Researcher: The target is a bacterial fimbrial protein: SLEAVNFSIGIKECPEGINKVSYLLTPNTEIVDGARSVVALDAASSAKGVGLQLLDESANPVALNKTIVFDGYDKAGGDFNIPLKAAYHQTAAVIEPGTANSSVTVVMSYE

The starting binder is a nanobody: EVQLVESGGGLVQAGGSLRLSCVASGIHFLPGDMAWYRQPPGNERDWVATIGDKDNLVADSVKGRFTVSRDNAKNTLYLQMNSLEPEDTATYYCWDNEVQIWGQGTLVTVSS

This is the structural model for those sequences.
């Protein structure tokens, strides 16, 4: 695996009275190595032999297509971030360099 | 409870073929991503093949030799393995992304 890059899902002005915040990562490309949360690059990408791996703050794979409860939520509401990481993950013995883009849709749930 | 049970492993000579099966029980087999992995002796579990909605993906090391398929009526995922080589020796595991579970594995040994 290559070095992970930090990113976050930002939530602004969450109202009071929400007991639980959850998120769902829905890949827009095919899942390659689902147990490691690795998805394919988009069709316009030219790189070969790599996929995009989605990780939590502790660098553990984040389950795809499965609702995950955000444990860092403050019930008083307000602004908060869901910290995540992304890393390129080797999927073949030989990597061909090139453009390497992918996308994931985030679905939020508030209860 | 959901269980995945692999079968079809065994001892085969190099150049031979095997077909592995993974039967899902405890829920109806749903359209979704399932995969085969393998763990060679003393090594980590490596990705082998994924079956998706439209396209199937296979690792480069088995491309052209292995084919993944499924029969939703039987809740069964298959791995057809042709032109087997000694480096294909491993315990093969089925994985279901929906429930995030593994099967118990089936051993494949390829002798030279």
């Amino acid at each position: 695996s290559l070095e992970a890059v930090n990113f976050s899902i930002g939530i602004k002005e969450c109202p009071e009275g929400i007991n639980k915040v959850s998120y769902l990562l829905t890949p827009n490309t095919e899942i390659v190595d689902g147990a490691r949360s690795v998805v394919a690059l988009d069709a316009a990408s030219s790189a070969k032999g790599v996929g995009l791996q989605l990780l939590d703050e502790s660098a553990n794979p984040v389950a795809l297509n499965k609702t995950i409860v955000f444990d860092g939520y403050d019930k008083a509401g307000g602004d908060f971030n869901i910290p995540l990481k992304a890393a390129y993950h080797q999927t073949a013995a030989v990597i061909e360099p090139g453009t390497a883009n992918s996308s994931v849709t985030v679905v939020m749930s508030y209860e | 409870e959901v269980q995945l049970v692999e079968s079809g492993g065994g001892l085969v000579q190099a150049g031979g073929s095997l077909r592995l099966s993974c039967v899902a029980s405890g829920i109806h087999f749903l359209p979704g991503d399932m995969a085969w992995y393998r763990q060679p002796p003393g090594n980590e579990r490596d990705w082998v093949a994924t079956i998706g909605d439209k396209d199937n993906l296979v690792a480069d090391s088995v491309k052209g030799r292995f084919t993944v398929s499924r029969d939703n009526a039987k809740n069964t995922l298959y791995l057809q393995m042709n032109s087997l080589e000694p480096e294909d020796t491993a315990t093969y595991y089925c994985w279901d992304n929906e429930v995030q579970i593994w099967g118990q594995g089936t051993l494949v040994t390829v002798s030279s």

Modeller: Every structure and binding outcome here is predicted, and none is measured.

Researcher: Numbering each chain sequentially, the first round changes the binder's glycine 52 to phenylalanine. This CDR2 glycine has no steady target contact. Should the variant bind worse than our reference, the starting design?

Modeller: Yes, it is predicted to bind far worse, with no reliable placement on the target. A large ring may not fit here.

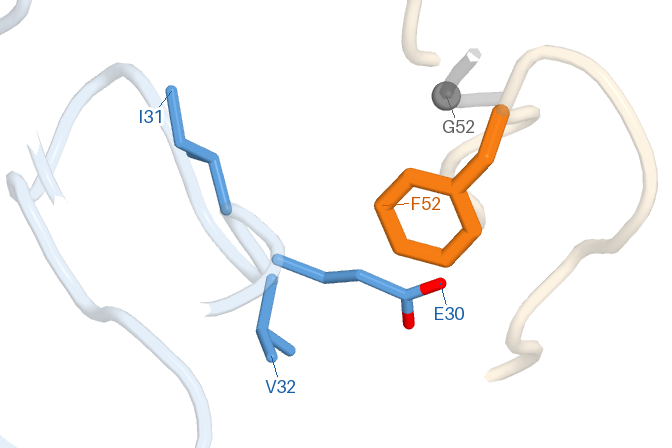
Glycine 52 to phenylalanine near target Glu30, Ile31 and Val32, with the old residue gray, the new one orange and the target blue. These views use one predicted model apiece and draw its polar contacts as dashes; the description keeps to bonds found in a majority of the models.

Researcher: In CDR1, Asp33 rests against the target's Ile31. If we change aspartate 33 to tyrosine, does binding suffer?

Modeller: Yes, predicted binding suffers badly, and no dependable pose emerges. These surroundings may not accommodate the larger side chain.

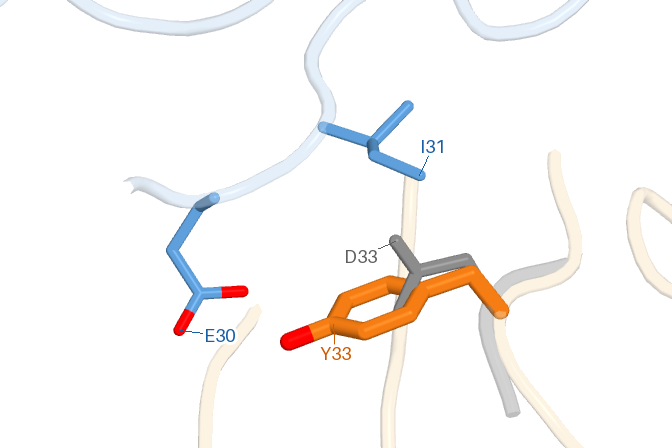
Aspartate 33 to tyrosine, overlaid on the earlier pose, with target Glu30 and Ile31.

Researcher: Back at the uncontacted Gly52, is binding preserved, improved or reduced by glycine 52 to isoleucine?

Modeller: Sharply reduced in the prediction, again without a settled pose. Bulky hydrophobic groups seem to suit this spot poorly.

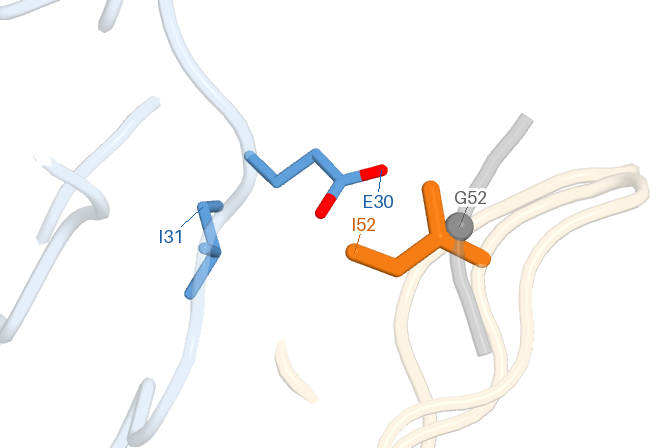
Glycine 52 to isoleucine, with target Glu30 and Ile31.

Researcher: Thr50, in CDR2, hydrogen bonds to the backbone of target Val32. Would threonine 50 to aspartate be an upgrade?

Modeller: No, a large predicted downgrade, and the docking is uncertain. Aspartate lacks threonine's hydroxyl donor and may bury a charge against the target loop.

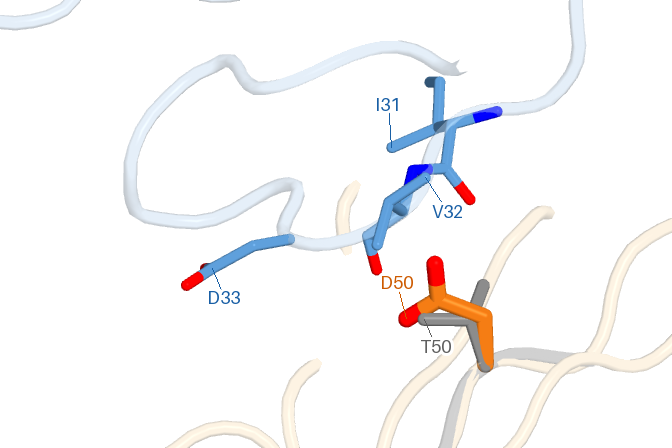
Threonine 50 to aspartate, overlaid on the earlier pose, with target Ile31, Val32 and Asp33.

Researcher: Next is proline 31 to aspartate, at a CDR1 position with no lasting target contact. Should it bind worse?

Modeller: No, it is predicted to bind better and becomes the reference. Asp31 makes no steady contact either, but the binder's Asp33 gains a hydrogen bond to target Asn65, and its Lys54 now leans on target Glu30. Removing proline may let CDR1 settle differently.

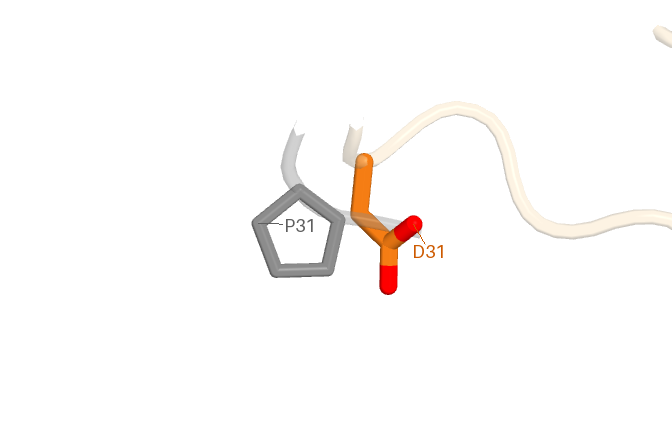
Proline 31 to aspartate, with no target residue close enough to draw.

Researcher: In CDR2, Lys54 contacts target Glu30, and Leu57 contacts both Glu30 and Val32. Does binding suffer with lysine 54 to glycine plus leucine 57 to tyrosine?

Modeller: Yes, heavily, by prediction. Gly54 only grazes Glu30, while Tyr57 keeps leucine's partners. The lost lysine contact or the bulkier ring could be responsible.

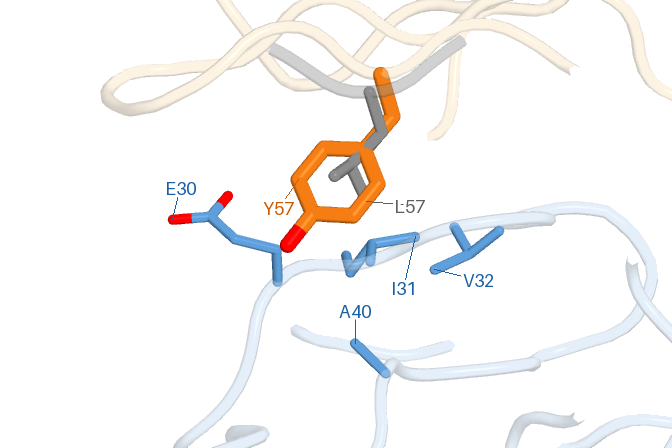
Leucine 57 to tyrosine, with target Glu30, Ile31, Val32 and Ala40.

Researcher: The binder's Asp33 now touches target Ile31 and bonds to Asn65, while Gly52 still has no partner. What follows from aspartate 33 to tyrosine with glycine 52 to asparagine?

Modeller: Predicted binding is greatly reduced, with no trustworthy pose. That resembles tyrosine's result alone, though asparagine's share is unknown.

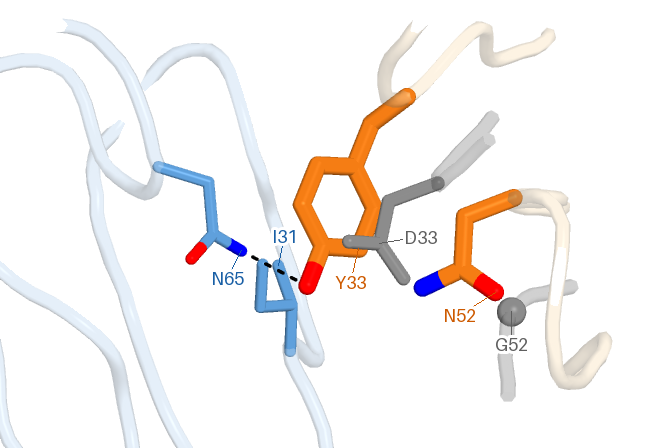
Aspartate 33 to tyrosine and glycine 52 to asparagine, with target Ile31 and Asn65.

Researcher: Suppose we pair glycine 52 to asparagine with valine 99 to glycine, in CDR3. Neither old residue steadily touches the target. Is that an upgrade?

Modeller: Yes, a predicted upgrade, and both edits enter the reference. Asn52 brushes target Ile31, and Gly99 has no steady partner. The binder's Asp33, Lys54 and Gln100 actually lose their packing against target Ile31, Glu30 and Ala63, respectively, so the contacts don't explain the gain.

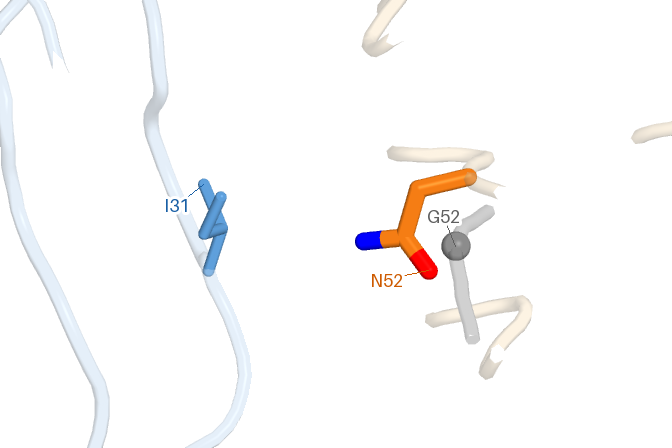
Glycine 52 to asparagine, with target Ile31.

Researcher: Asp55, in CDR2, sits near the target's similarly charged Glu30. Should aspartate 55 to lysine bind worse than the reference?

Modeller: Yes, far worse in the prediction. The pose shifts, and Lys55 finds no stable contact. Reversing the charge looks attractive on paper, but no salt bridge results.

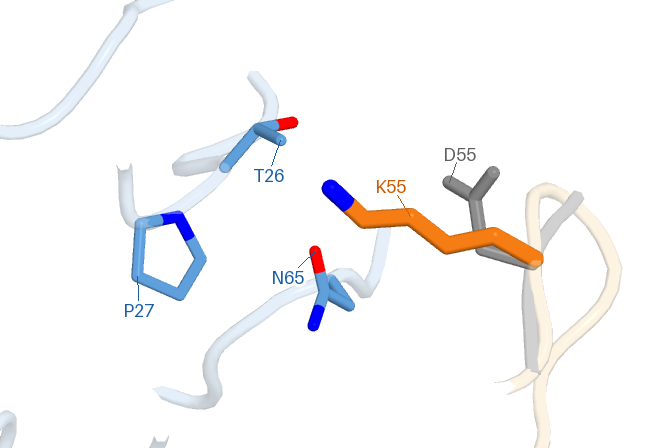
Aspartate 55 to lysine, with the old binder overlaid on the new pose and target Thr26, Pro27 and Asn65 drawn.

Researcher: The binder's Asp33 still bonds to target Asn65, and Asp53, in CDR2, has no regular contact. Would binding suffer from aspartate 33 to tyrosine plus aspartate 53 to proline?

Modeller: No, predicted binding improves, and this becomes the reference. Tyr33 lies against target Ile31 and Asn65 and hydrogen bonds to Asn65. Pro53 just skims target Glu30. The binder's Asn52 now contacts Glu30 and bonds to the Ile31 backbone, and Gln100 regains target Ala63.

Compared with the earlier tyrosine and asparagine pairing, this design adds Pro53 and Gly99. Either or both may shape the loops so that tyrosine fits.

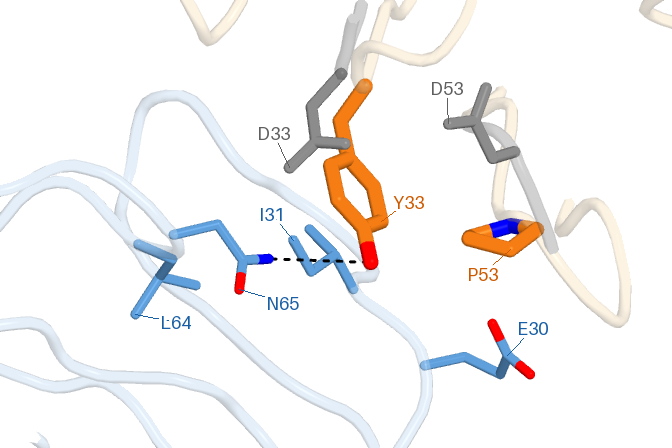
Aspartate 33 to tyrosine and aspartate 53 to proline, with target Glu30, Ile31, Leu64 and Asn65.

Researcher: Tyr33 thus spans target Ile31 and Asn65, while Glu98, in CDR3, makes a backbone hydrogen bond with target Lys66. How does binding fare after tyrosine 33 to leucine and glutamate 98 to lysine?

Modeller: It is predicted to fall steeply, leaving no clear pose. Leucine cannot make tyrosine's hydrogen bond, and the new lysine might repel Lys66. Either could matter.

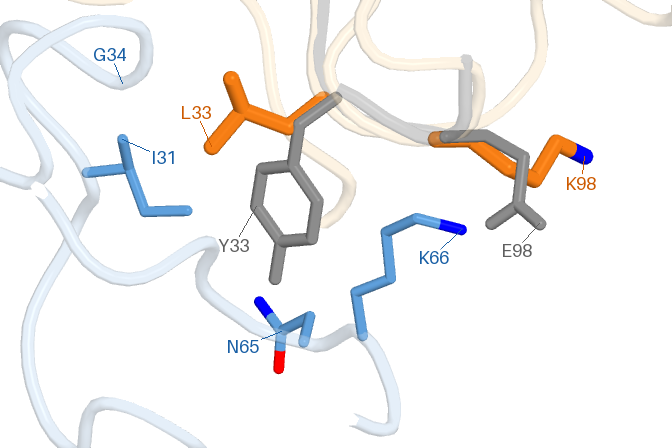
Tyrosine 33 to leucine and glutamate 98 to lysine, overlaid on the earlier pose, with target Ile31, Gly34, Asn65 and Lys66.

Researcher: Is tyrosine 33 to leucine an upgrade alongside asparagine 52 to serine? Both old residues touch target Ile31, with Tyr33 also reaching Asn65 and Asn52 reaching Glu30.

Modeller: No, a major predicted downgrade, without a convincing pose. Besides the missing ring, serine may be too short for asparagine's bond to the Ile31 backbone.

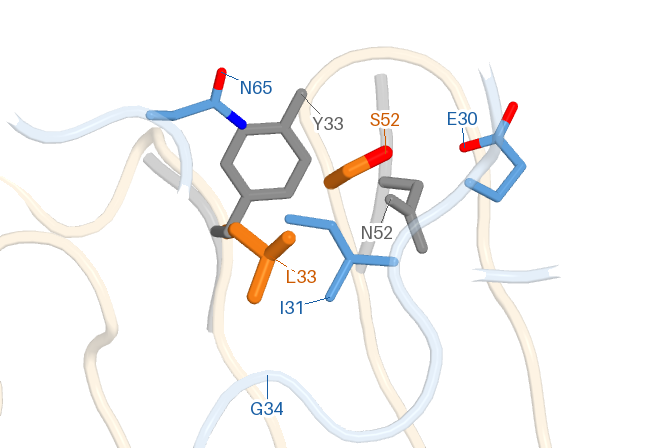
Tyrosine 33 to leucine and asparagine 52 to serine, overlaid on the earlier pose, with target Glu30, Ile31, Gly34 and Asn65.

Researcher: Asn52 has that backbone bond, and Leu57 sits on target Glu30 and Val32. Should asparagine 52 to aspartate with leucine 57 to glutamine bind worse?

Modeller: Yes, much worse, as modelled. Asp52 only grazes Ile31, and Gln57 only brushes target residues 30 to 32. The binder's Tyr33 gains packing and a backbone bond at target Gly34 but stops packing against Asn65, and Thr50 loses its contact with Ile31. Plausibly, losing an amide donor and a hydrophobic side chain loosens the fit.

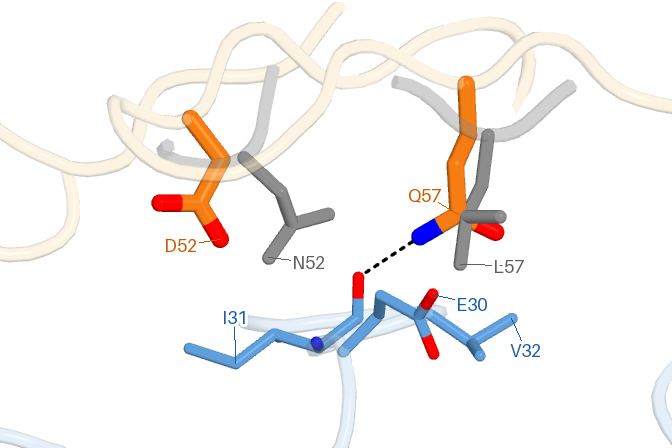
Leucine 57 to glutamine and asparagine 52 to aspartate, with target Glu30, Ile31 and Val32.

Researcher: Lys54 now scarcely reaches target Glu30, while Asp55 presses against it despite their matching charges. Does binding suffer with lysine 54 to leucine and aspartate 55 to asparagine?

Modeller: No, it is predicted to hold steady, and the reference stays. Leu54 has no steady contact, while Asn55 touches Glu30 and hydrogen bonds to it. Either the charge clash costs little or the edits offset each other.

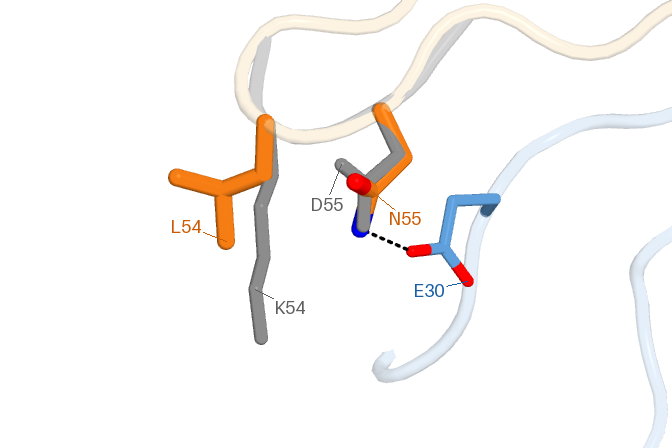
Aspartate 55 to asparagine and lysine 54 to leucine, with target Glu30.

Researcher: In CDR3, Asn97 bonds to the backbone of target Leu64. Is binding preserved, improved or reduced by asparagine 97 to methionine plus tyrosine 33 to leucine, replacing the ring against target Ile31 and Asn65?

Modeller: Strongly reduced in the prediction, with the placement unresolved. Both edits remove hydrogen-bonding groups. Leu33 is common to several poor variants, which casts suspicion on it without isolating it.

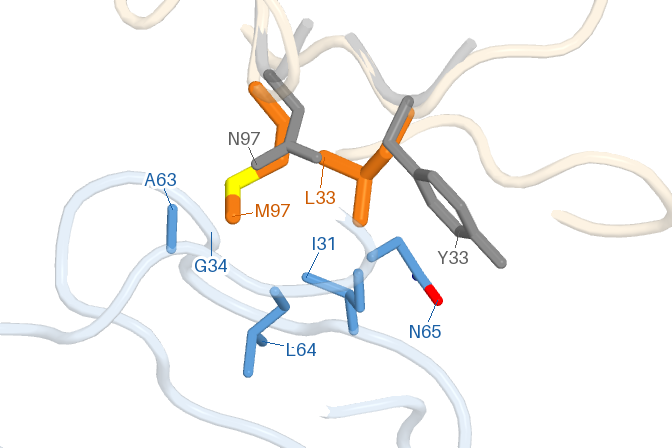
Tyrosine 33 to leucine and asparagine 97 to methionine, overlaid on the earlier pose, with target Ile31, Gly34, Ala63, Leu64 and Asn65.

Researcher: Glu98 has its backbone bond with target Lys66. Would glutamate 98 to aspartate be an upgrade?

Modeller: No, the prediction is more of a wash, so Glu98 stays. Asp98 keeps the bond and the charge, and a backbone interaction probably depends little on side-chain length.

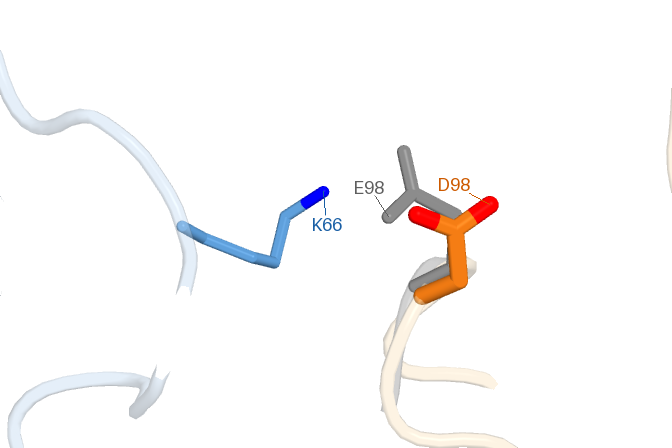
Glutamate 98 to aspartate, with target Lys66.

Researcher: Take asparagine 52 to leucine and leucine 57 to valine. Both old residues contact target Glu30, with Asn52 also bonding to Ile31 and Leu57 touching Val32. Should this bind worse?

Modeller: Yes, predicted binding is far worse. Leu52 touches Ile31 without the hydrogen bond, and Val57 only skims Glu30 and Ile31. The binder's Tyr33 trades packing against target Asn65 for Gly34, and Thr50 loses Ile31. This echoes the previous edits at this pair, suggesting that polarity at 52, reach at 57, or both matter.

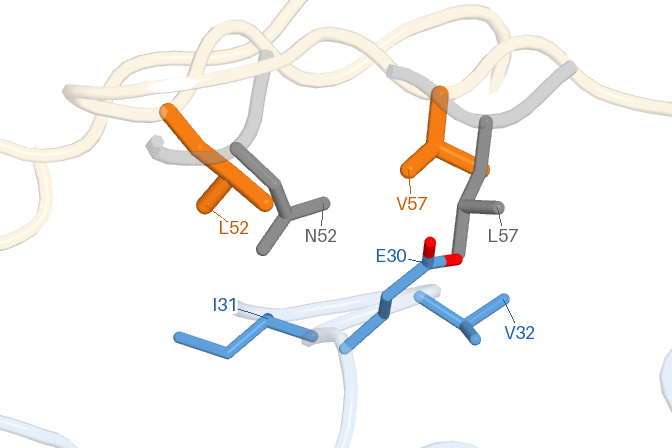
Leucine 57 to valine and asparagine 52 to leucine, with target Glu30, Ile31 and Val32.

Researcher: Thr50 touches target Ile31 and bonds to the Val32 backbone, while Trp95, in CDR3, covers target Gly34 and Ala35. Would binding suffer from threonine 50 to asparagine with tryptophan 95 to isoleucine?

Modeller: Yes, severely in the prediction, and no pose is credible. Asparagine may fit threonine's space poorly, and isoleucine lacks a broad face to lay over those small residues. Their effects can't be separated.

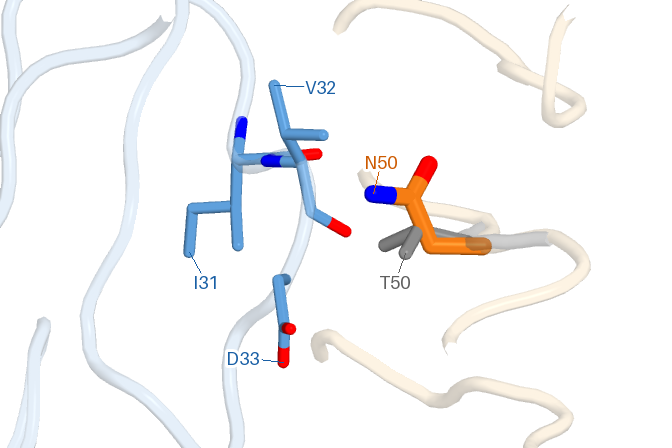
Threonine 50 to asparagine, overlaid on the earlier pose, with target Ile31, Val32 and Asp33.

Researcher: Tyr33 touches target Ile31 and bonds to Asn65, and Asn97 bonds to the target's Leu64 backbone. What happens to binding with tyrosine 33 to phenylalanine and asparagine 97 to glutamate?

Modeller: It is predicted to drop sharply. Phe33 keeps Ile31 but loses Asn65. Glu97 retains the backbone bond and contacts target Ile31, Gly34 and Leu64, yet the binder's Glu98 and Gln100 both lose their contacts with target Lys66. The missing hydroxyl may matter, or the longer, charged glutamate may displace CDR3.

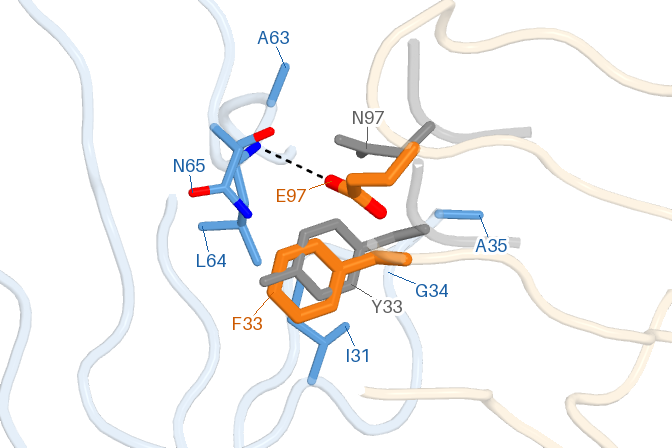
Asparagine 97 to glutamate and tyrosine 33 to phenylalanine, with target Ile31, Gly34, Ala35, Ala63, Leu64 and Asn65.

Researcher: Which design is best overall?

Modeller: The one carrying Asp31, Tyr33, Asn52, Pro53 and Gly99. It is predicted to bind far better than the start, with a confidently modelled interface.

Its sequence is: EVQLVESGGGLVQAGGSLRLSCVASGIHFLDGYMAWYRQPPGNERDWVATINPKDNLVADSVKGRFTVSRDNAKNTLYLQMNSLEPEDTATYYCWDNEGQIWGQGTLVTVSS

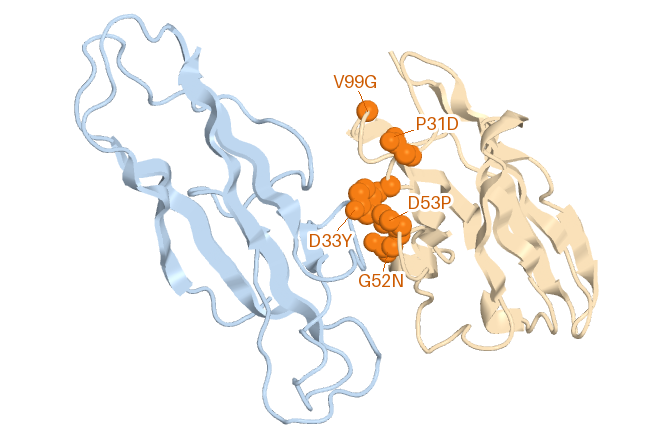
The whole final complex, with the target pale blue, the binder pale orange and side chains that differ from the start as orange spheres.

Researcher: What does this target want from a binder?

Modeller: The predictions favor gripping two target loops, Glu30 to Arg36 and Ala63 to Lys66, largely through backbone hydrogen bonds backed by packing.

On the first loop, they favor the binder's small hydroxyl-bearing Thr50, neutral amide Asn52, hydrophobic Leu57 and broad Trp95. Framework residues Tyr37, Arg45, Trp47 and Trp102 also hold this loop, and Asp60 touches target Ala92, though none of these is varied. On the second loop, the binder's Asn97 and Glu98 supply hydrogen bonds, and Gln100 adds packing. Tyr33 bridges both loops with its ring and hydroxyl, but is favored only in the design that also has Asp31, Asn52, Pro53 and Gly99, so those are best kept together.

Aspartate is tolerated at binder position 98, as are Leu54 and Asn55 together. The predictions argue against aspartate at 50, bulky hydrophobic residues at 52 and lysine at 55. Variants that replace Tyr33, Asn52, Leu57, Trp95 or Asn97 also fare poorly, though always through paired edits, so each residue's individual importance remains an inference.